User: What is the target?

Expert: It is the ribosome maturation factor RimM from Micrococcaceae, or possibly one domain of it.

User: Here are the sequences.

Target: MRLQVARIGKPHGIRGEVTVQVLTDVPDDRFAPGEVLHVIDGPVKTLTVTKSRWNKTILLVDFAEIKDRNMAETFRQARLEIEVTGEEESASDEWYEHELLDLKVIHDGKQVGVITALRTNPAQDLLVFKDLNGEEVYLPFVDEFVPDVDPEAGTVTITPPAGLLELNQGEEEK

Starting minibinder: SYFRFRRTRITEESLLLWIKVLKRLQDMIEMALEDGDELEYEFASRDYEIDLAAYIAAKPEWIKEQLAAQ

The two are predicted to dock like this:
Amino acid sequence: MRLQVARIGKPHGIRGEVTVQVLTDVPDDRFAPGEVLHVIDGPVKTLTVTKSRWNKTILLVDFAEIKDRNMAETFRQARLEIEVTGEEESASDEWYEHELLDLKVIHDGKQVGVITALRTNPAQDLLVFKDLNGEEVYLPFVDEFVPDVDPEAGTVTITPPAGLLELNQGEEEK
Amino acid sequence: SYFRFRRTRITEESLLLWIKVLKRLQDMIEMALEDGDELEYEFASRDYEIDLAAYIAAKPEWIKEQLAAQ
Repeated sequence: MRLQVARIGKPHGIRGEVTVQVLTDVPDDRFAPGEVLHVIDGPVKTLTVTKSRWNKTILLVDFAEIKDRNMAETFRQARLEIEVTGEEESASDEWYEHELLDLKVIHDGKQVGVITALRTNPAQDLLVFKDLNGEEVYLPFVDEFVPDVDPEAGTVTITPPAGLLELNQGEEEK
Repeated sequence: SYFRFRRTRITEESLLLWIKVLKRLQDMIEMALEDGDELEYEFASRDYEIDLAAYIAAKPEWIKEQLAAQ
């Protein structure tokens, strides 16, 4: 099982250092020298941390495989993941992304959209769905807003906060 | 390549973590602007707008007050 720990932002300087958006609650452990991270949507499969430092809240990381700014440019928006050891467990209250994709979003008994993605971060995962007008909606994945998830029926039921579904309609009418 | 998702609960502790995410994105936007990096500015600004809009929808007065205080 893999866990996302960062997204690479931009090159910093000329020697291959990059900014990272931290997506883990233990960044000093995950980005310690010698740590090896899996790369998704990047030109190589792994990156090895050689050094990390903080600039305000921004983590700056040197990787052994990134030698200069030109190479660092090829890693923009790449995702970094770690392998975590554990047994796969069937749980009625947990789902893989592929089990949630394409579910019909039901609000007040009517379909209002289809799940297209999950947006993750260490504070709060968001359900991403495309509404009937083709607009993206981002809904916090919390018990209050998502009372039922039923992959067998192909549905997810939502009780969204007031105004969330209407924001795109109001903007378009104006 | 992927992991499991579950529903969470909104708590005072989770709301403080929401603010930390927003503050980090603000700092990333500021650094991109200072460095003249238009690509990162666009990506970080989009991320900020998405997360901010979702968090405000959930807790409008709390989020607005916390961001104004800091």

Where is the site?

Expert: The binder's opening strand pairs with target W95, its next loop follows F141 to V146, and two helices cover a surface including K10, I58, R76 and R119. Residue names like these mean the target, while positions mean the binder. All structures and outcomes here are computed, and none is confirmed by experiment.

User: What does R to H at position 9 do?

Expert: This loop arginine only grazes D143. The edit is expected to hurt. Histidine hydrogen-bonds to E144, but losing a positive charge beside acidic residues may cost more.

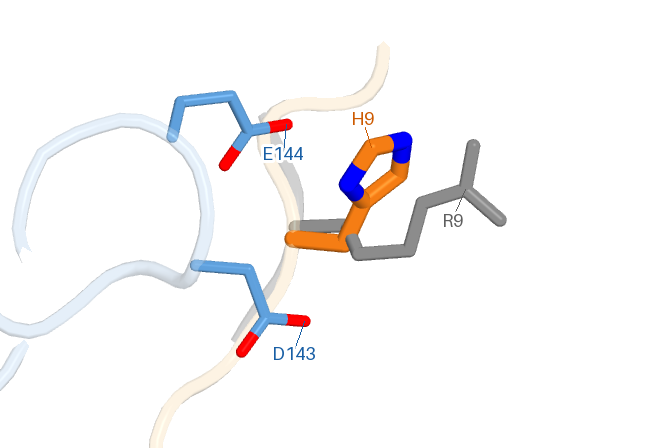
R to H at position 9 near D143 and E144, with the old side chain gray, the new one orange and target residues blue. Each close-up shows one of several predicted models, with close polar atoms joined by dashes; some don't hold up in repeat predictions, and the text doesn't count them.

User: And R to G at position 6, M to F at 28 and D to F at 47?

Expert: Arginine rests on E94, methionine on Q21 and I58, and aspartate forms salt bridges with R7 and R119. The calculation strongly disfavors this design. No reliable pose emerges; lost charge pairing, crowding or a loosened strand could each contribute.

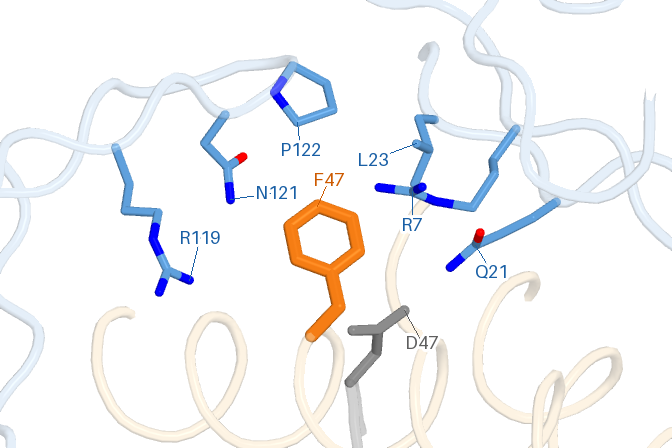
D to F at position 47, with R7, Q21 and R119.

User: What about M to H at position 31?

Expert: This first-helix methionine lies against K10, N55 and I58. A weaker binder is expected. Histidine finds no lasting contact and the binder shifts, suggesting that a flexible, nonpolar chain fits better.

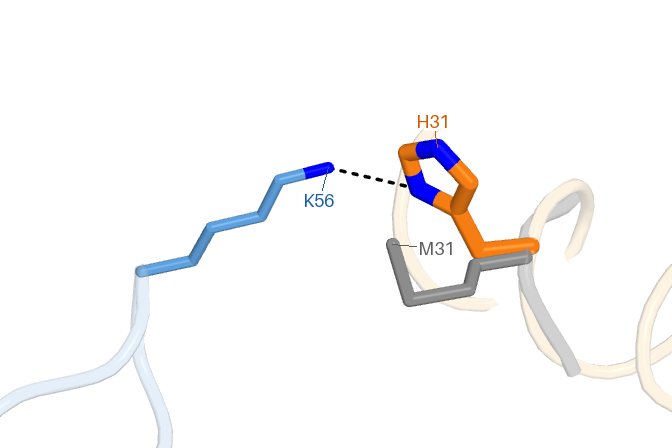
M to H at position 31 near K56, with the old binder overlaid on the new pose.

User: E to N at position 40, with R to T at 46?

Expert: These second-helix residues pair with R7 and E136 respectively. The edits are expected to hurt badly. Both salt bridges vanish, a likely cause, though their shares cannot be separated.

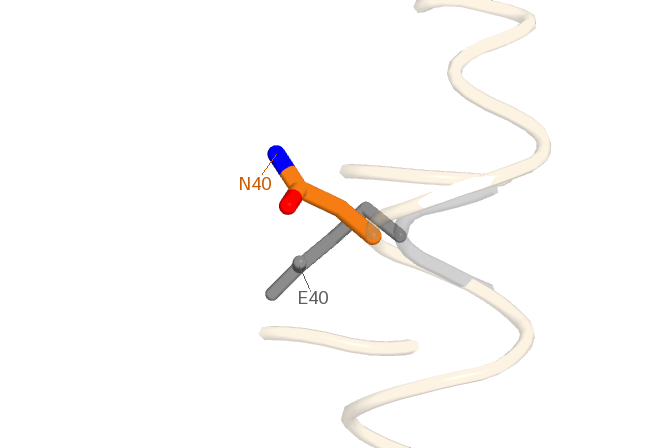
E to N at position 40, with the old binder overlaid on the new pose and no target residue near enough to draw.

User: M to Q at position 28, with A to E at 32?

Expert: Methionine covers Q21 and I58, while alanine brushes K10. The design is expected to be a far weaker binder. Its placement becomes uncertain, perhaps because both edits make this helix more polar.

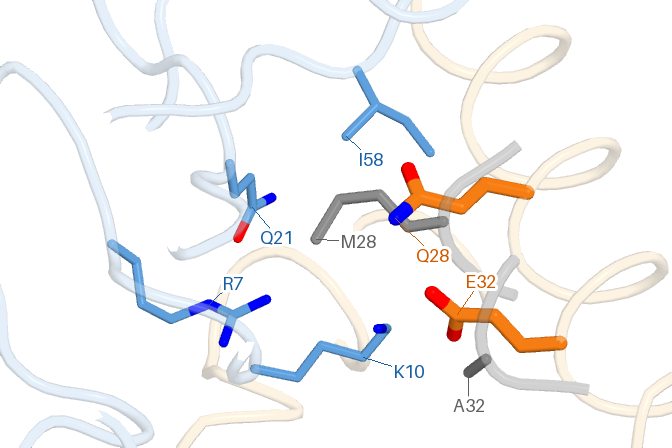
M to Q at position 28 and A to E at 32, overlaid on the earlier pose near K10, Q21 and I58.

User: R to N at position 4, with L to E at 39?

Expert: Arginine touches Y96 and pairs with E94; leucine leans on R76. The calculation favors this design, which becomes the running best. Asparagine hydrogen-bonds to E94, and glutamate forms a salt bridge with R76. That charge match may explain the gain, though neither edit is isolated.

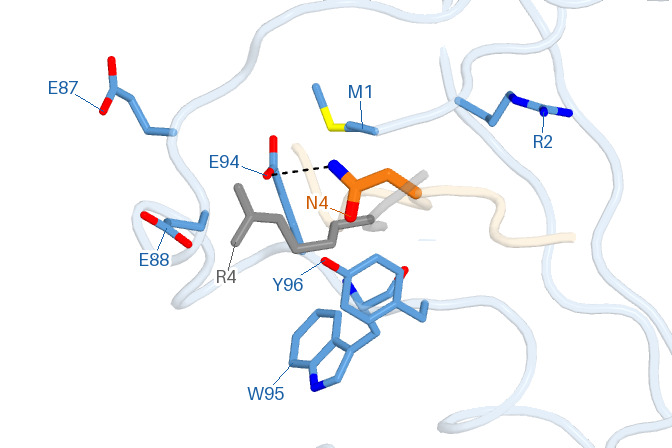
R to N at position 4, with M1, E94 and Y96.

User: I to Y at position 10, with D to A at 51?

Expert: Isoleucine sits against V142 and F145, and aspartate engages R119 and N121. This pair is strongly disfavored by the calculation. The pose is unreliable; tyrosine may be too bulky, and alanine cannot make aspartate's polar bonds.

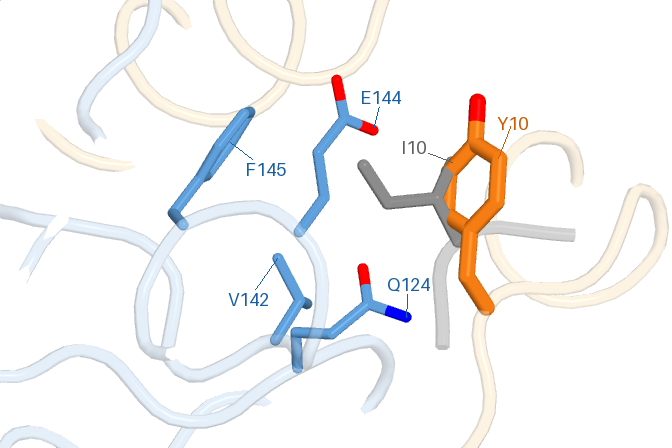
I to Y at position 10, overlaid on the earlier pose near V142 and F145.

User: F to G at position 3, with L to Q at 17?

Expert: Phenylalanine contacts Q4 and E81, and leucine contacts P122 and A123. The calculation is about indifferent, so the running best stays. Glycine makes a backbone hydrogen bond with R2 and glutamine still reaches A123, so neither original side chain seems essential.

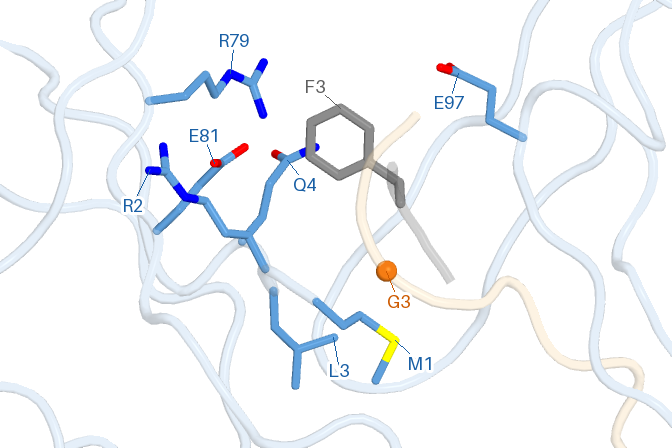
F to G at position 3, with R2, Q4 and E81.

User: F to E at both positions 3 and 43?

Expert: The first phenylalanine meets Q4 and E81, the second R7 and Q77. A much weaker binder is expected. Both glutamates barely reach the target. Position 43 may miss its ring, and position 3 may dislike a negative charge near E81 and E97.

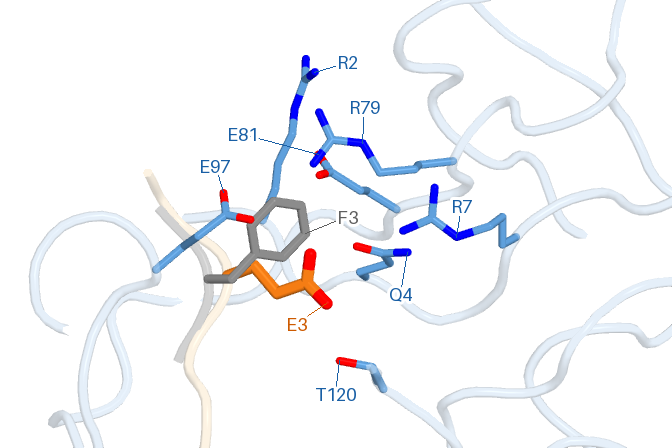
F to E at position 3, with Q4, E81 and E97.

User: F to Y at positions 3 and 5, with F to E at 43?

Expert: Positions 3 and 43 start as just described; position 5 lies against E97, L118 and D125. These edits are expected to hurt. Tyrosine keeps those contacts at 5, but positions 3 and 43 largely disengage. Glutamate at 43 is again a suspect, though never tried alone.

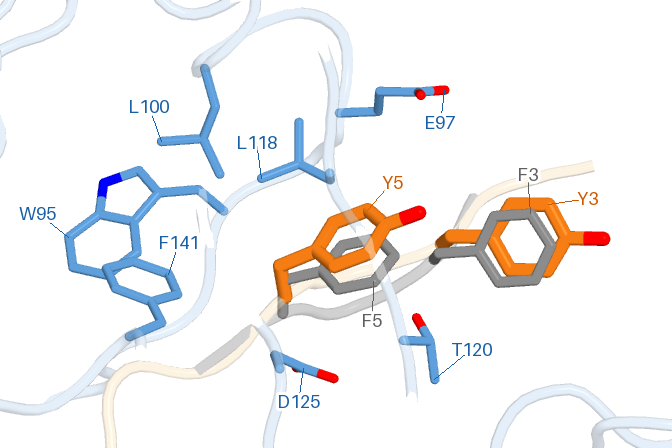
F to Y at positions 3 and 5 near W95, E97 and L118, with the old binder overlaid on the new pose.

User: A to L at position 58?

Expert: This second-helix alanine hardly reaches F145. The edit is expected to help and joins the running best. Leucine meets P140, V142 and F145, probably filling out a hydrophobic patch that alanine leaves uncovered.

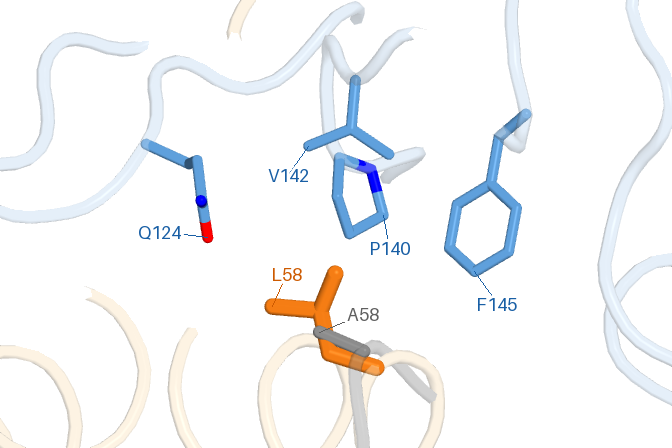
A to L at position 58, with P140, V142 and F145.

User: N to K at position 4, D to E at 47 and A to K at 54?

Expert: Asparagine touches M1, aspartate bonds with Q21 and R119, and alanine faces L126. The calculation heavily disfavors the combination. No dependable pose remains. Lysine beside nonpolar L126, or the longer acid at 47, may fit poorly.

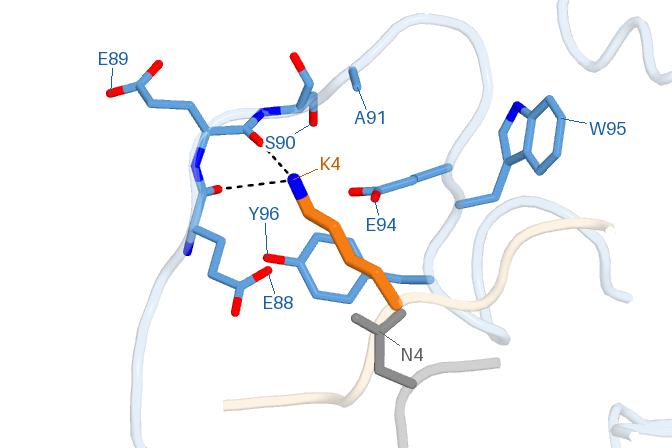
N to K at position 4, with E88, E89 and E94.

User: N to R at position 4, R to K at 7 and E to Q at 61?

Expert: Asparagine touches M1, arginine pairs with D93 and D143, and glutamate has no stable partner. This design is expected to be a stronger binder and becomes the running best. The restored arginine pairs with E94, lysine keeps the D143 bridge, and glutamine meets E144 and F145. Removing a negative charge near E144 may help, but the credit cannot be divided.

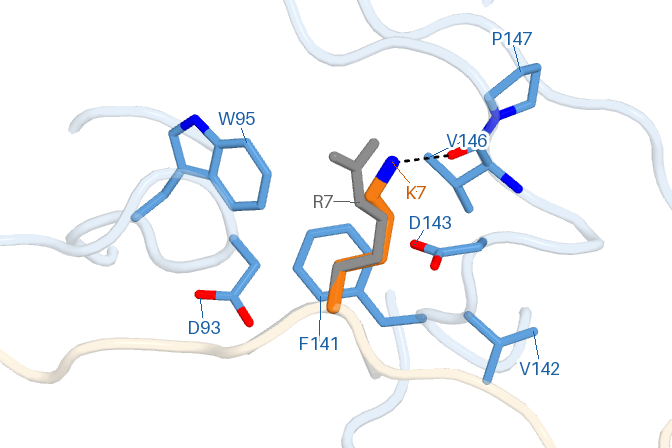
R to K at position 7, with D93, W95 and D143.

User: R to K at position 24, I to V at 50 and A to T at 57?

Expert: Arginine lies on V22, W54 and T57, isoleucine on R119 and Y138, and alanine on P161. The design is disfavored by the calculation. Lysine trades its packing for a hydrogen bond to T57's backbone, possibly a poor exchange. Valine keeps both partners, and threonine adds F145.

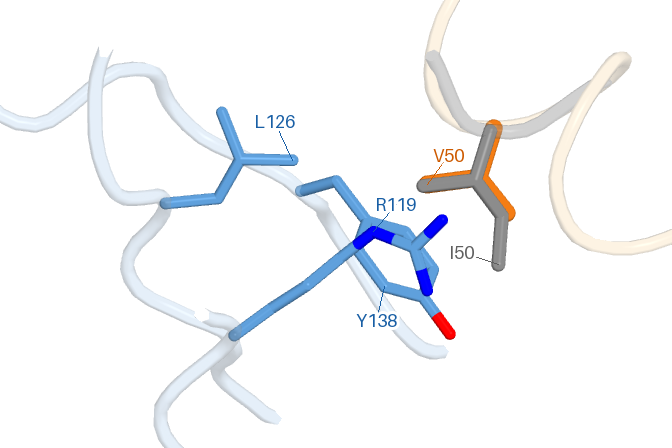
I to V at position 50, with R119, L126 and Y138.

User: K to N at position 7, with M to E at 28?

Expert: Lysine pairs with D143, and methionine contacts V20, Q21 and I58. The edits are expected to hurt greatly. Asparagine keeps hydrogen bonds but loses the salt bridge, while glutamate retains only I58. Either loss could be responsible.

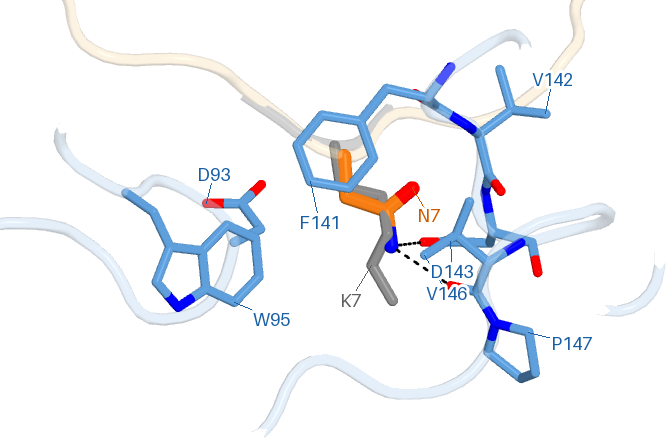
K to N at position 7, with D93, D143 and V146.

User: R to M at position 4?

Expert: Arginine rests on M1, W95 and Y96 and pairs with E94. Little change is expected, and the running best stands. Methionine keeps that packing, so the charge seems dispensable.

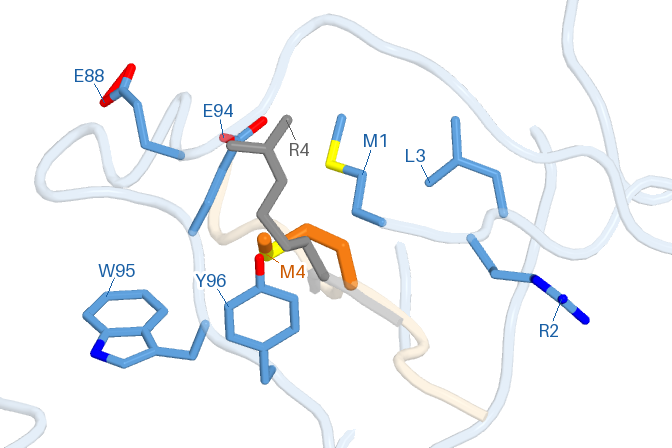
R to M at position 4, with M1, E94, W95 and Y96.

User: Which design is best overall?

Expert: It carries K at position 7, E at 39, L at 58 and Q at 61, with position 4 back to R. It is expected to be a far stronger binder than the start, with a confidently modelled interface.

Final sequence: SYFRFRKTRITEESLLLWIKVLKRLQDMIEMALEDGDEEEYEFASRDYEIDLAAYIALKPQWIKEQLAAQ

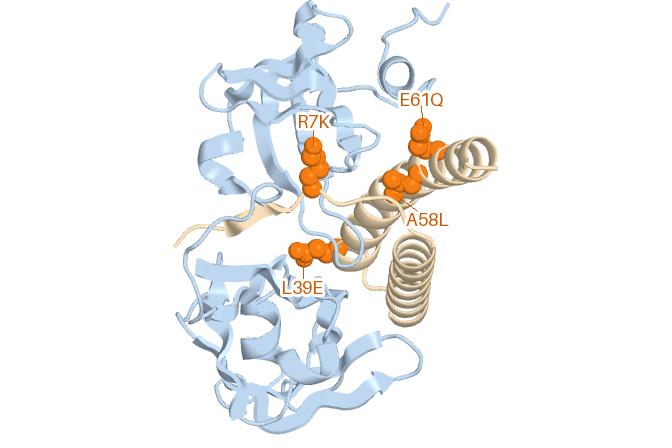
The final complex, with the target pale blue, the binder pale orange and side chains that differ from the start as orange spheres.

User: So what does this target want?

Expert: The predictions favor a strand paired with W95, and nonpolar side chains at position 31 against I58 and at 58 against P140, V142 and F145, both supported by single edits. Combined edits suggest keeping methionine at 28, phenylalanine at 43, a positive charge at 7 facing D143, and acids at 39, 40, 47 and 51 facing R76, R7 and R119. Position 4 accepts arginine or methionine, and position 3 appears to tolerate glycine. The predictions argue against histidine at 9 or 31 and, less directly, against breaking the helices' salt bridges or putting polar residues at 28, 43 and 54.